# Replacements in a nanobody against a GntR family regulator

The target is a GntR family transcriptional regulator from Micromonospora.

Target sequence: MIDYGSGLAVYRQVAAHFRDRIRSGELAPGERLPYEGRLAQELGIGRGTVQDAYRLLRNEGLVVTERGYGTYVVEPPPRTRIKVPRGSLIWSRMPTEAERAQLGIEPGAVVPVFEYQTGKQPIQGPFAADRTELTTA

Starting nanobody, numbered sequentially along the chain: QLQLVESGGGLVQAGGSMRLSCAASGSISNSDMGWHRQAPGKQRELVAAILGKSIIYDDSVKGRFTISRDNTKNTVYLQMNSLKVEDTAVYYCARWNLGLSSSSSYWGQGTQVTVSS

In silico complex, binder last:
């Protein structure tokens, strides 16, 4: 078994720590992470190292940074169920800036969109992945 | 207030080993714990930390140092092997609550480690 945590740069190890706490629920949705400067000071590591750790978490869609508020755990919206016909082709992509606005995706959030196509019908979507369930039932 | 007391420092020849202990006055279960060091004329730097289930080592000590915890004794250890002159520093034990909105930290008084060639 490969232990990637022990061989990673410090910023990746810091990111893994917060990721684990988010996944376990110890850091609940909406909960704020320590300010980057304070964390750097308390851990005795470079501010850039903490910035890289938080950037990794943002890129993974786990946290959002808001100007004037800080970085907090993503609060997923309630999911809307979309029925997708059997035999459809489903794919994902990153939304355009206009699509982010139309879908109400928070600034800085990393949220992919789903699309699907059934036969020769027009492509359906985009649907924000954090608030959409696709079902064949 | 949580109190942290380091022990185990002293003089050791390069290539030798030493184990530092950090006794806490209260429970350290569910706490983030770590070791820092400050060499003369340098800034304090992280050596090793236990953050939840994760263990972090600075690249300069990876493979030579091991951090561990005994929650029943409220003690954190730093086992230092293959010591180098560059490891000479005052070593500090720390405790954090990094997941809280009003994080707090506690630091010990430090213990001197001197590695002679």
């Amino acid at each position: 078994m490969i232990d990637y945590g022990s061989g990673l740069a410090v910023y990746r190890q810091v990111a893994a720590h917060f990721r684990d706490r988010i996944r376990s629920g110890e850091l609940a949705p909406g909960e704020r992470l320590p300010y980057e400067g304070r964390l750097a000071q308390e851990l005795g590591i470079g501010r850039g190292t903490v910035q890289d750790a938080y950037r990794l978490l943002r890129n993974e869609g786990l946290v959002v940074t808001e100007r004037g508020y800080g970085t907090y755990v993503v609060e997923p919206p309630p999911r809307t169920r979309i029925k997708v016909p059997r035999g459809s082709l489903i794919w994902s992509r990153m939304p355009t800036e206009a699509e982010r606005a139309q879908l109400g995706i928070e600034p800085g959030a990393v949220v992919p969109v789903f699309e699907y196509q059934t036969g020769k019908q027009p492509i359906q979507g985009p649907f924000a992945a954090d608030r959409t369930e696709l079902t064949t039932a | 207030q949580l109190q942290l007391v380091e022990s185990g420092g002293g003089l050791v020849q390069a290539g030798g080993s030493m184990r530092l202990s950090c006794a806490a006055s209260g429970s350290i279960s569910n706490s983030d714990m770590g070791w820092h060091r400050q060499a003369p004329g340098k800034q304090r730097e992280l050596v090793a930390a236990i953050l939840g289930k994760s263990i972090i080592y600075d690249d300069s000590v990876k493979g030579r140092f091991t951090i561990s915890r005994d929650n029943t004794k409220n003690t954190v250890y730093l086992q230092m092997n293959s010591l180098k002159v560059e490891d000479t520093a005052v070593y500090y034990c720390a405790r954090w609550n990094l997941g809280l909105s009003s994080s707090s930290s506690y630091w010990g008084q430090g213990t001197q480690v001197t590695v002679s060639s």

All structures and binding outcomes here come from computed models of the complex, not from measurements.

## D32->W and W96->V

Q: What do D32->W in the binder's CDR1 loop and W96->V in CDR3 do?

A: They are predicted to be damaging, so the starting nanobody remains the current lead. Neither version is placed reliably on the target, so contacts cannot explain the result.

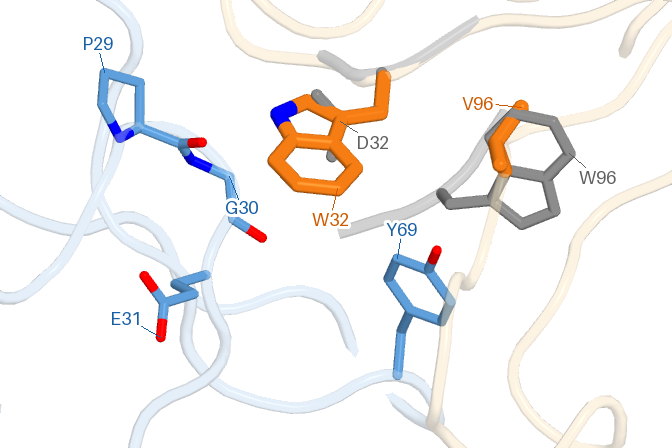
D32->W and W96->V near target P29, G30, E31 and Y69 (blue), with old side chains in gray overlaid on the new pose and new ones in orange. Only one of the repeated predictions is pictured each time, with dashes for its possible hydrogen bonds; the text counts only contacts that most of the models share.

## S54->L and I56->A

Q: How do S54->L and I56->A in CDR2 fare?

A: This design is a poorer predicted binder and is dropped. It removes a hydroxyl and shortens a hydrophobic side chain, but its placement remains too uncertain to suggest a cause.

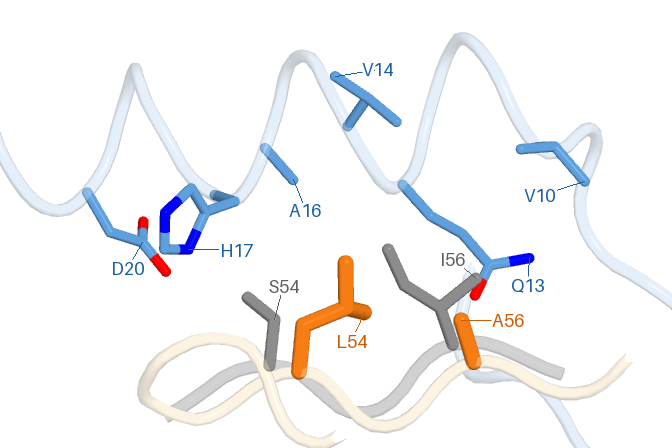
S54->L and I56->A beside target V10, Q13, V14 and H17.

## W96->F and G99->E

Q: What follows from W96->F and G99->E in CDR3?

A: The pair is predicted to be advantageous and gives a new lead. A credible complex emerges, with binder F96 resting against target E42 and L43, and binder E99 grazing target R38. The smaller ring may fit this helix better, and the acid may suit the nearby arginine, but their effects cannot be separated.

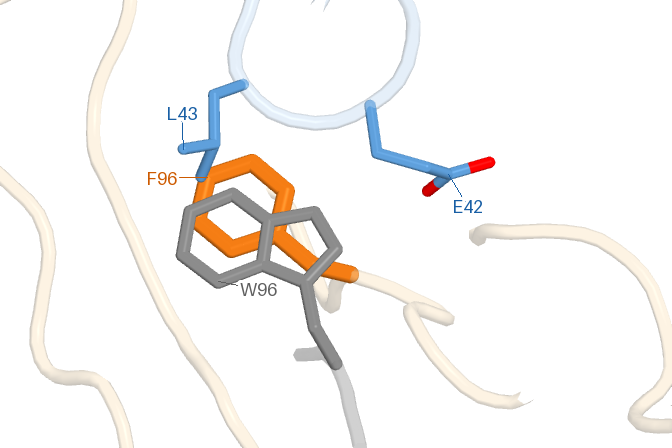
W96->F beside target E42 and L43.

## F96->W and N97->K

Q: What if CDR3 takes F96->W together with N97->K?

A: The result is a poorer predicted binder, and the current lead stays. Tryptophan keeps the contact with target L43 but not E42. Binder N97's backbone hydrogen bonds to target R38 and E42 vanish, and lysine finds no lasting partner. These losses probably outweigh new contacts between binder K62 and target G7.

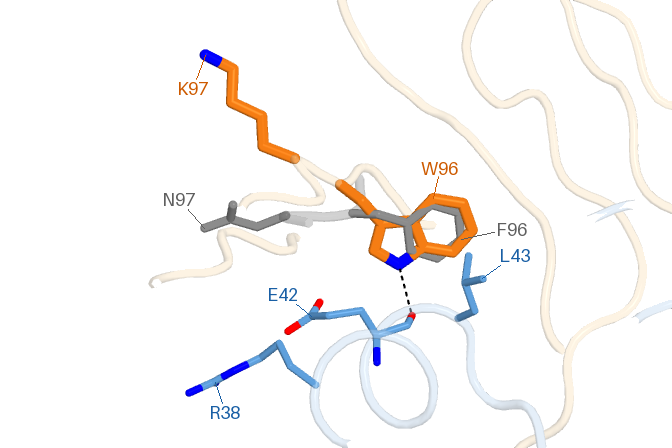
F96->W and N97->K with target R38, E42 and L43.

## S54->M and I56->Y

Q: How does CDR2 respond to S54->M and I56->Y?

A: They are predicted to be severely damaging and are discarded. In the current lead, binder S54 hydrogen-bonds to target H17, and binder I56 lies against target Q13 and V14. The new design has no dependable placement, perhaps because these bulkier side chains fit that helix badly.

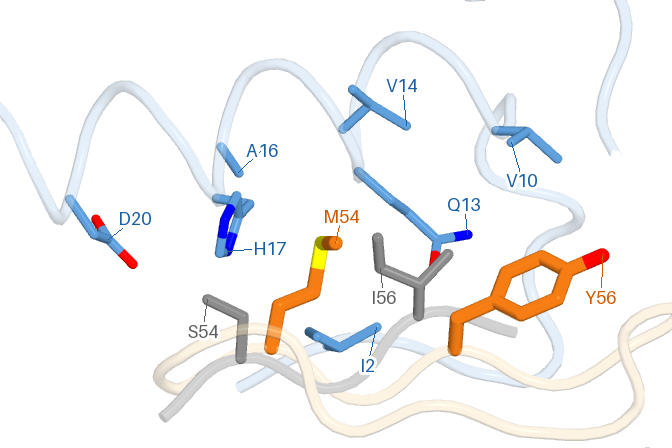
S54->M and I56->Y near target V10, Q13, V14 and H17.

## S54->H

Q: What does S54->H do alone in CDR2?

A: It yields a better predicted binder, which becomes the current lead. Where serine engages only target H17, histidine lies against A16 and H17 and hydrogen-bonds to D20 and the A16 backbone. Its ring probably helps by combining a broad packing surface with polar nitrogens.

Nearby, binder D32 gains a hydrogen bond to target H17, the backbone bond to target Q13 passes from binder Y57 to I55, and binder I56 shifts from target V14 to V10. Binder F96 loses contact with target E42.

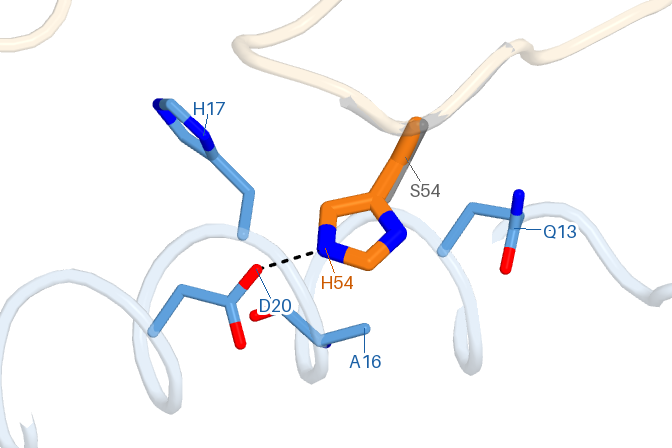
S54->H with target Q13, A16, H17 and D20, the old binder overlaid on the new pose.

## I55->L and S105->T

Q: What comes of I55->L in CDR2 and S105->T in CDR3?

A: They are predicted to be tolerated, with essentially no change, and are not kept. Binder position 55 bonds to target Q13 through its backbone, which leucine also supplies. Threonine keeps serine's hydrogen bond to target E42 and adds others involving the backbone, without evident benefit.

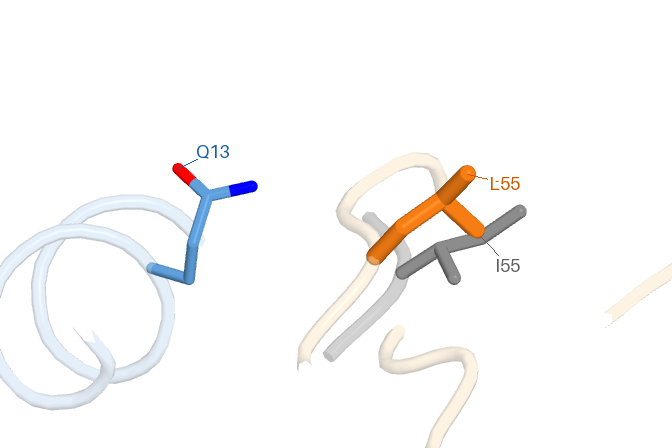
I55->L beside target Q13.

## L100->P and S101->G

Q: How do L100->P and S101->G in CDR3 affect the design?

A: Together they are predicted to be advantageous, and both enter the current lead. Proline preserves leucine's contact with target R32. Glycine's backbone hydrogen-bonds to target R38, whereas serine has no regular partner, and binder F96 regains target E42. A rigid proline beside a flexible glycine may favor a turn that suits this surface.

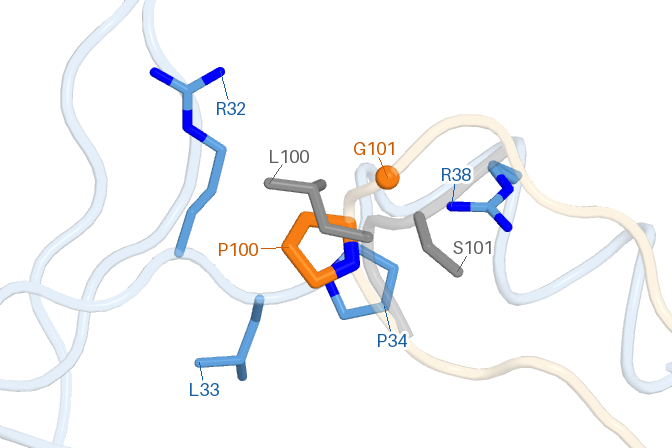
L100->P and S101->G with target R32, L33, P34 and R38.

## L51->I

Q: What is the effect of L51->I in CDR2?

A: This design is a far poorer predicted binder, so leucine stays. Binder L51 nestles against target H17 and L43, and its backbone hydrogen-bonds to H17. With isoleucine, the model settles on no reliable complex. Branching closer to the backbone may spoil a close fit between the target's helices.

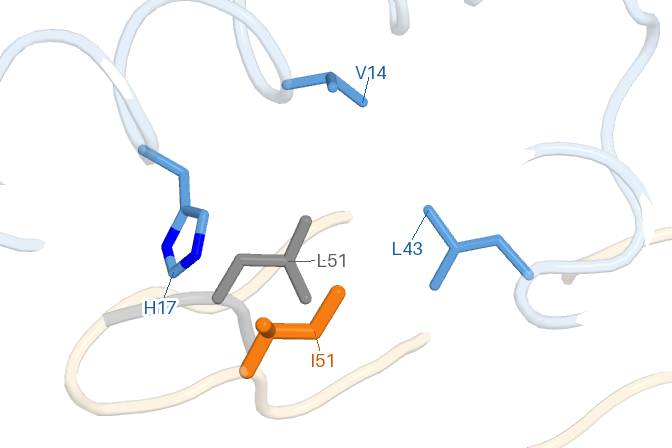
L51->I among target V14, H17 and L43.

## H54->Q, I55->R and E99->D

Q: What happens with H54->Q and I55->R in CDR2 plus E99->D in CDR3?

A: The combination is predicted to be strongly damaging and is dropped. Glutamine keeps the hydrogen bond to target D20 but not the packing against it, and arginine gives up isoleucine's contact with target D3. Aspartate retains the salt bridge to target R21 but loses a backbone bond to R38. Binder D32 also releases target H17. No single replacement can be blamed.

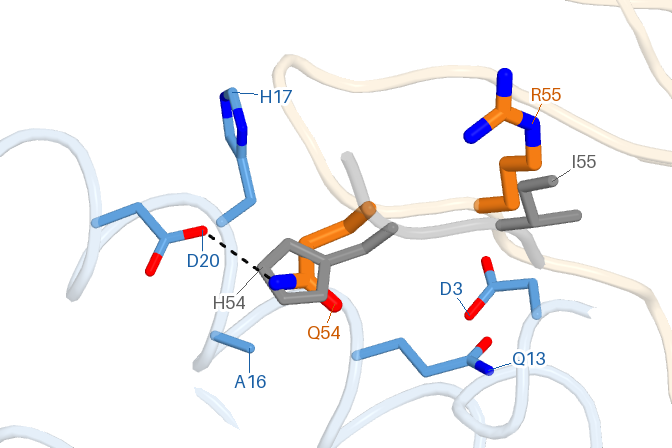
H54->Q and I55->R with target D3, Q13, A16, H17 and D20.

## I55->Y and F96->I

Q: How does a design with I55->Y in CDR2 and F96->I in CDR3 compare?

A: It is about as good a predicted binder as the current lead, which stays. Packing against target D3 and E42 is lost, but tyrosine keeps the backbone bond to target Q13 and isoleucine still meets target L43. The retained contacts may be the more important ones.

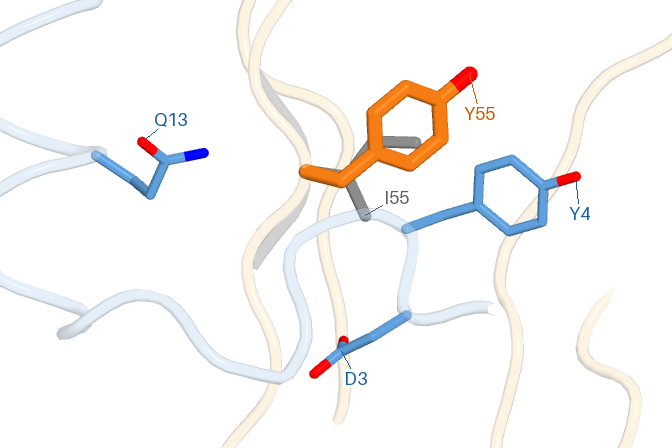
I55->Y near target D3, Y4 and Q13.

## D32->E and L51->W

Q: What do D32->E in CDR1 and L51->W in CDR2 bring?

A: A far poorer predicted binder results, and neither is kept. Binder D32 and L51 both engage target H17 in the current lead, and enlarging them leaves no trustworthy placement. Tryptophan may overfill a space shaped for leucine, though the longer acid could also contribute.

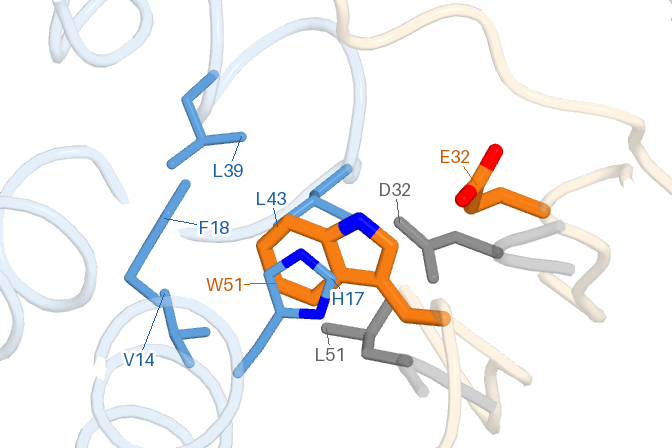
L51->W and D32->E near target V14, H17, F18, L39 and L43.

## L98->I and S105->I

Q: What if CDR3 carries L98->I and S105->I?

A: These replacements are predicted to be damaging, leaving the current lead in place. Binder L98 sits against target L39 and L43. Isoleucine there keeps L39 but trades L43 for target F18, R21 and P34. Binder I105 lacks the hydroxyl that bonds to target E42, and binder L46 and L51 lose their hydrogen bond to target G44 and packing against L43, respectively. The new contacts apparently fail to offset this loosening around target L43.

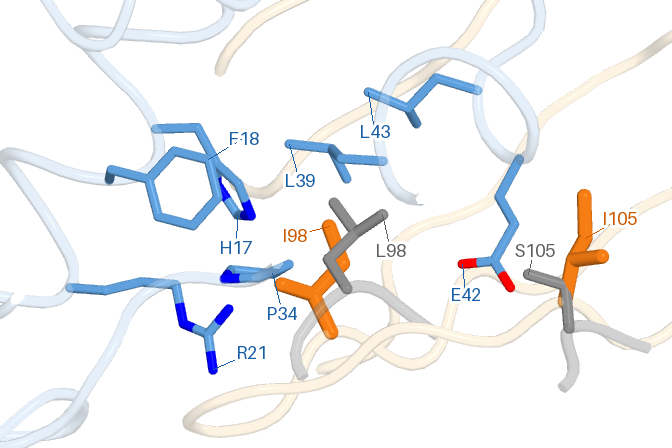
L98->I and S105->I with target F18, R21, P34, L39, E42 and L43.

## H54->Q, I56->N and Y57->L

Q: How do H54->Q, I56->N and Y57->L in CDR2 turn out?

A: They are predicted to be highly damaging and are set aside. In the current lead, binder H54 engages target A16, H17 and D20, binder I56 covers target V10 and Q13, and binder Y57 just brushes V10. The new design cannot be positioned with confidence. Polar asparagine beside hydrophobic V10 is one possible cause.

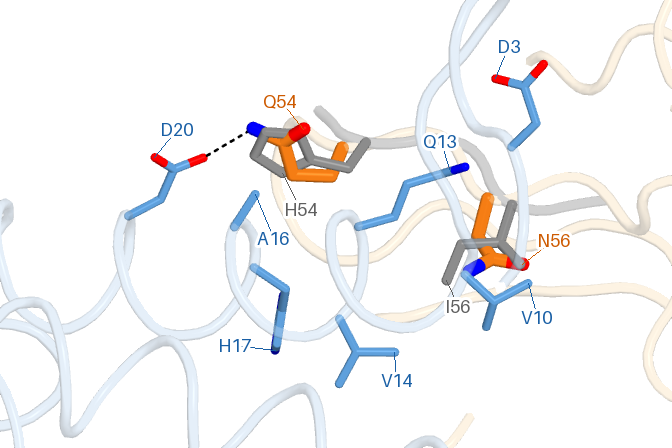
H54->Q and I56->N near target V10, Q13, A16, H17 and D20.

## L98->H

Q: What does L98->H do alone in CDR3?

A: It makes a much poorer predicted binder, so leucine remains. Histidine still touches target L39 and L43, adds P34 and hydrogen-bonds to E42. However, backbone bonds disappear between binder L46 and target G44, and from binder G101 and S103 to target R38. A polar ring probably suits this hydrophobic patch poorly and unsettles its surroundings.

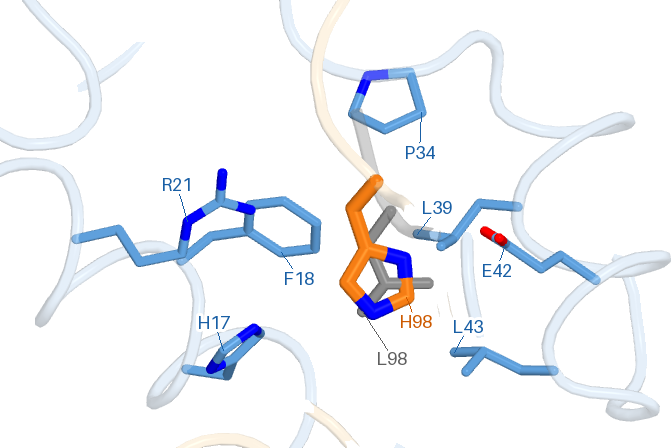
L98->H among target P34, L39, E42 and L43.

## S31->L, K53->R and I56->M

Q: What results from S31->L in CDR1 with K53->R and I56->M in CDR2?

A: The set is predicted to be advantageous and is carried forward. Binder position 31 has no persistent target contact either way, and arginine preserves lysine's salt bridge to target D20. Methionine keeps target V10 and Q13 while also reaching V14. Binder Y57 gains contact with target S6, and binder K62 bonds to the backbone of target L8. Methionine's flexible reach is a plausible explanation, but no design isolates it.

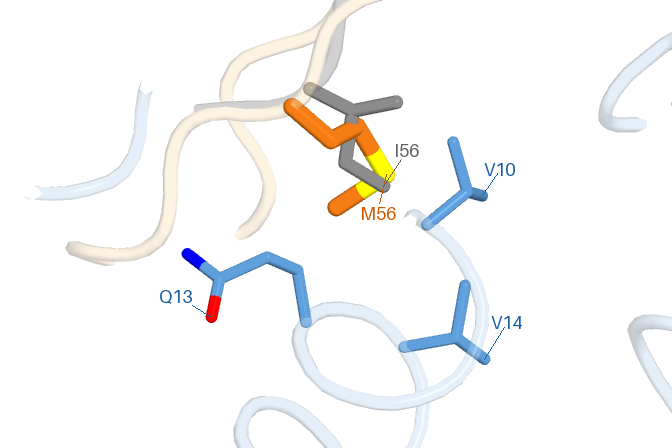
I56->M beside target V10, Q13 and V14.

## The resulting nanobody

The best design overall carries S31->L, K53->R, S54->H, I56->M, W96->F, G99->E, L100->P and S101->G. It is a far better predicted binder than the start, with a confidently modelled interface.

Final sequence: QLQLVESGGGLVQAGGSMRLSCAASGSISNLDMGWHRQAPGKQRELVAAILGRHIMYDDSVKGRFTISRDNTKNTVYLQMNSLKVEDTAVYYCARFNLEPGSSSSYWGQGTQVTVSS

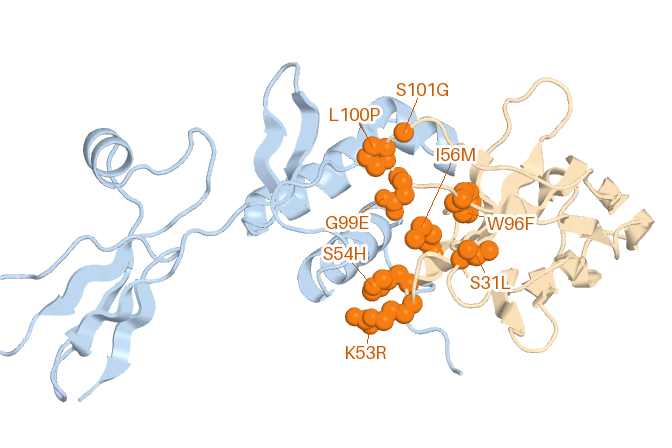
The whole final complex, with the target pale blue, the binder pale orange and side chains that differ from the start as orange spheres.

## What this target wants from a binder

Along the target helix bearing V10 to D20, the predictions favor histidine at binder position 54, a positive side chain at 53 and a flexible hydrophobic one at 56. Binder D32 and L51 hold target H17, while position 55 works mainly through its backbone and accepts leucine or tyrosine.

Around target L39 and L43, they favor leucine at binder position 98 and phenylalanine or isoleucine at 96, supported by framework H36 and L46. The preferred CDR3 also has an acid at 99 facing target R21, proline and glycine at 100 and 101, and a hydroxyl at 105 for target E42.

The predictions argue most directly against isoleucine at binder position 51 and histidine at 98. Alanine, tyrosine or asparagine at 56 and tryptophan at 51 also look unfavorable, though each appears only alongside other replacements. Extra contacts do not seem worth disturbing the fit around target H17 and L43.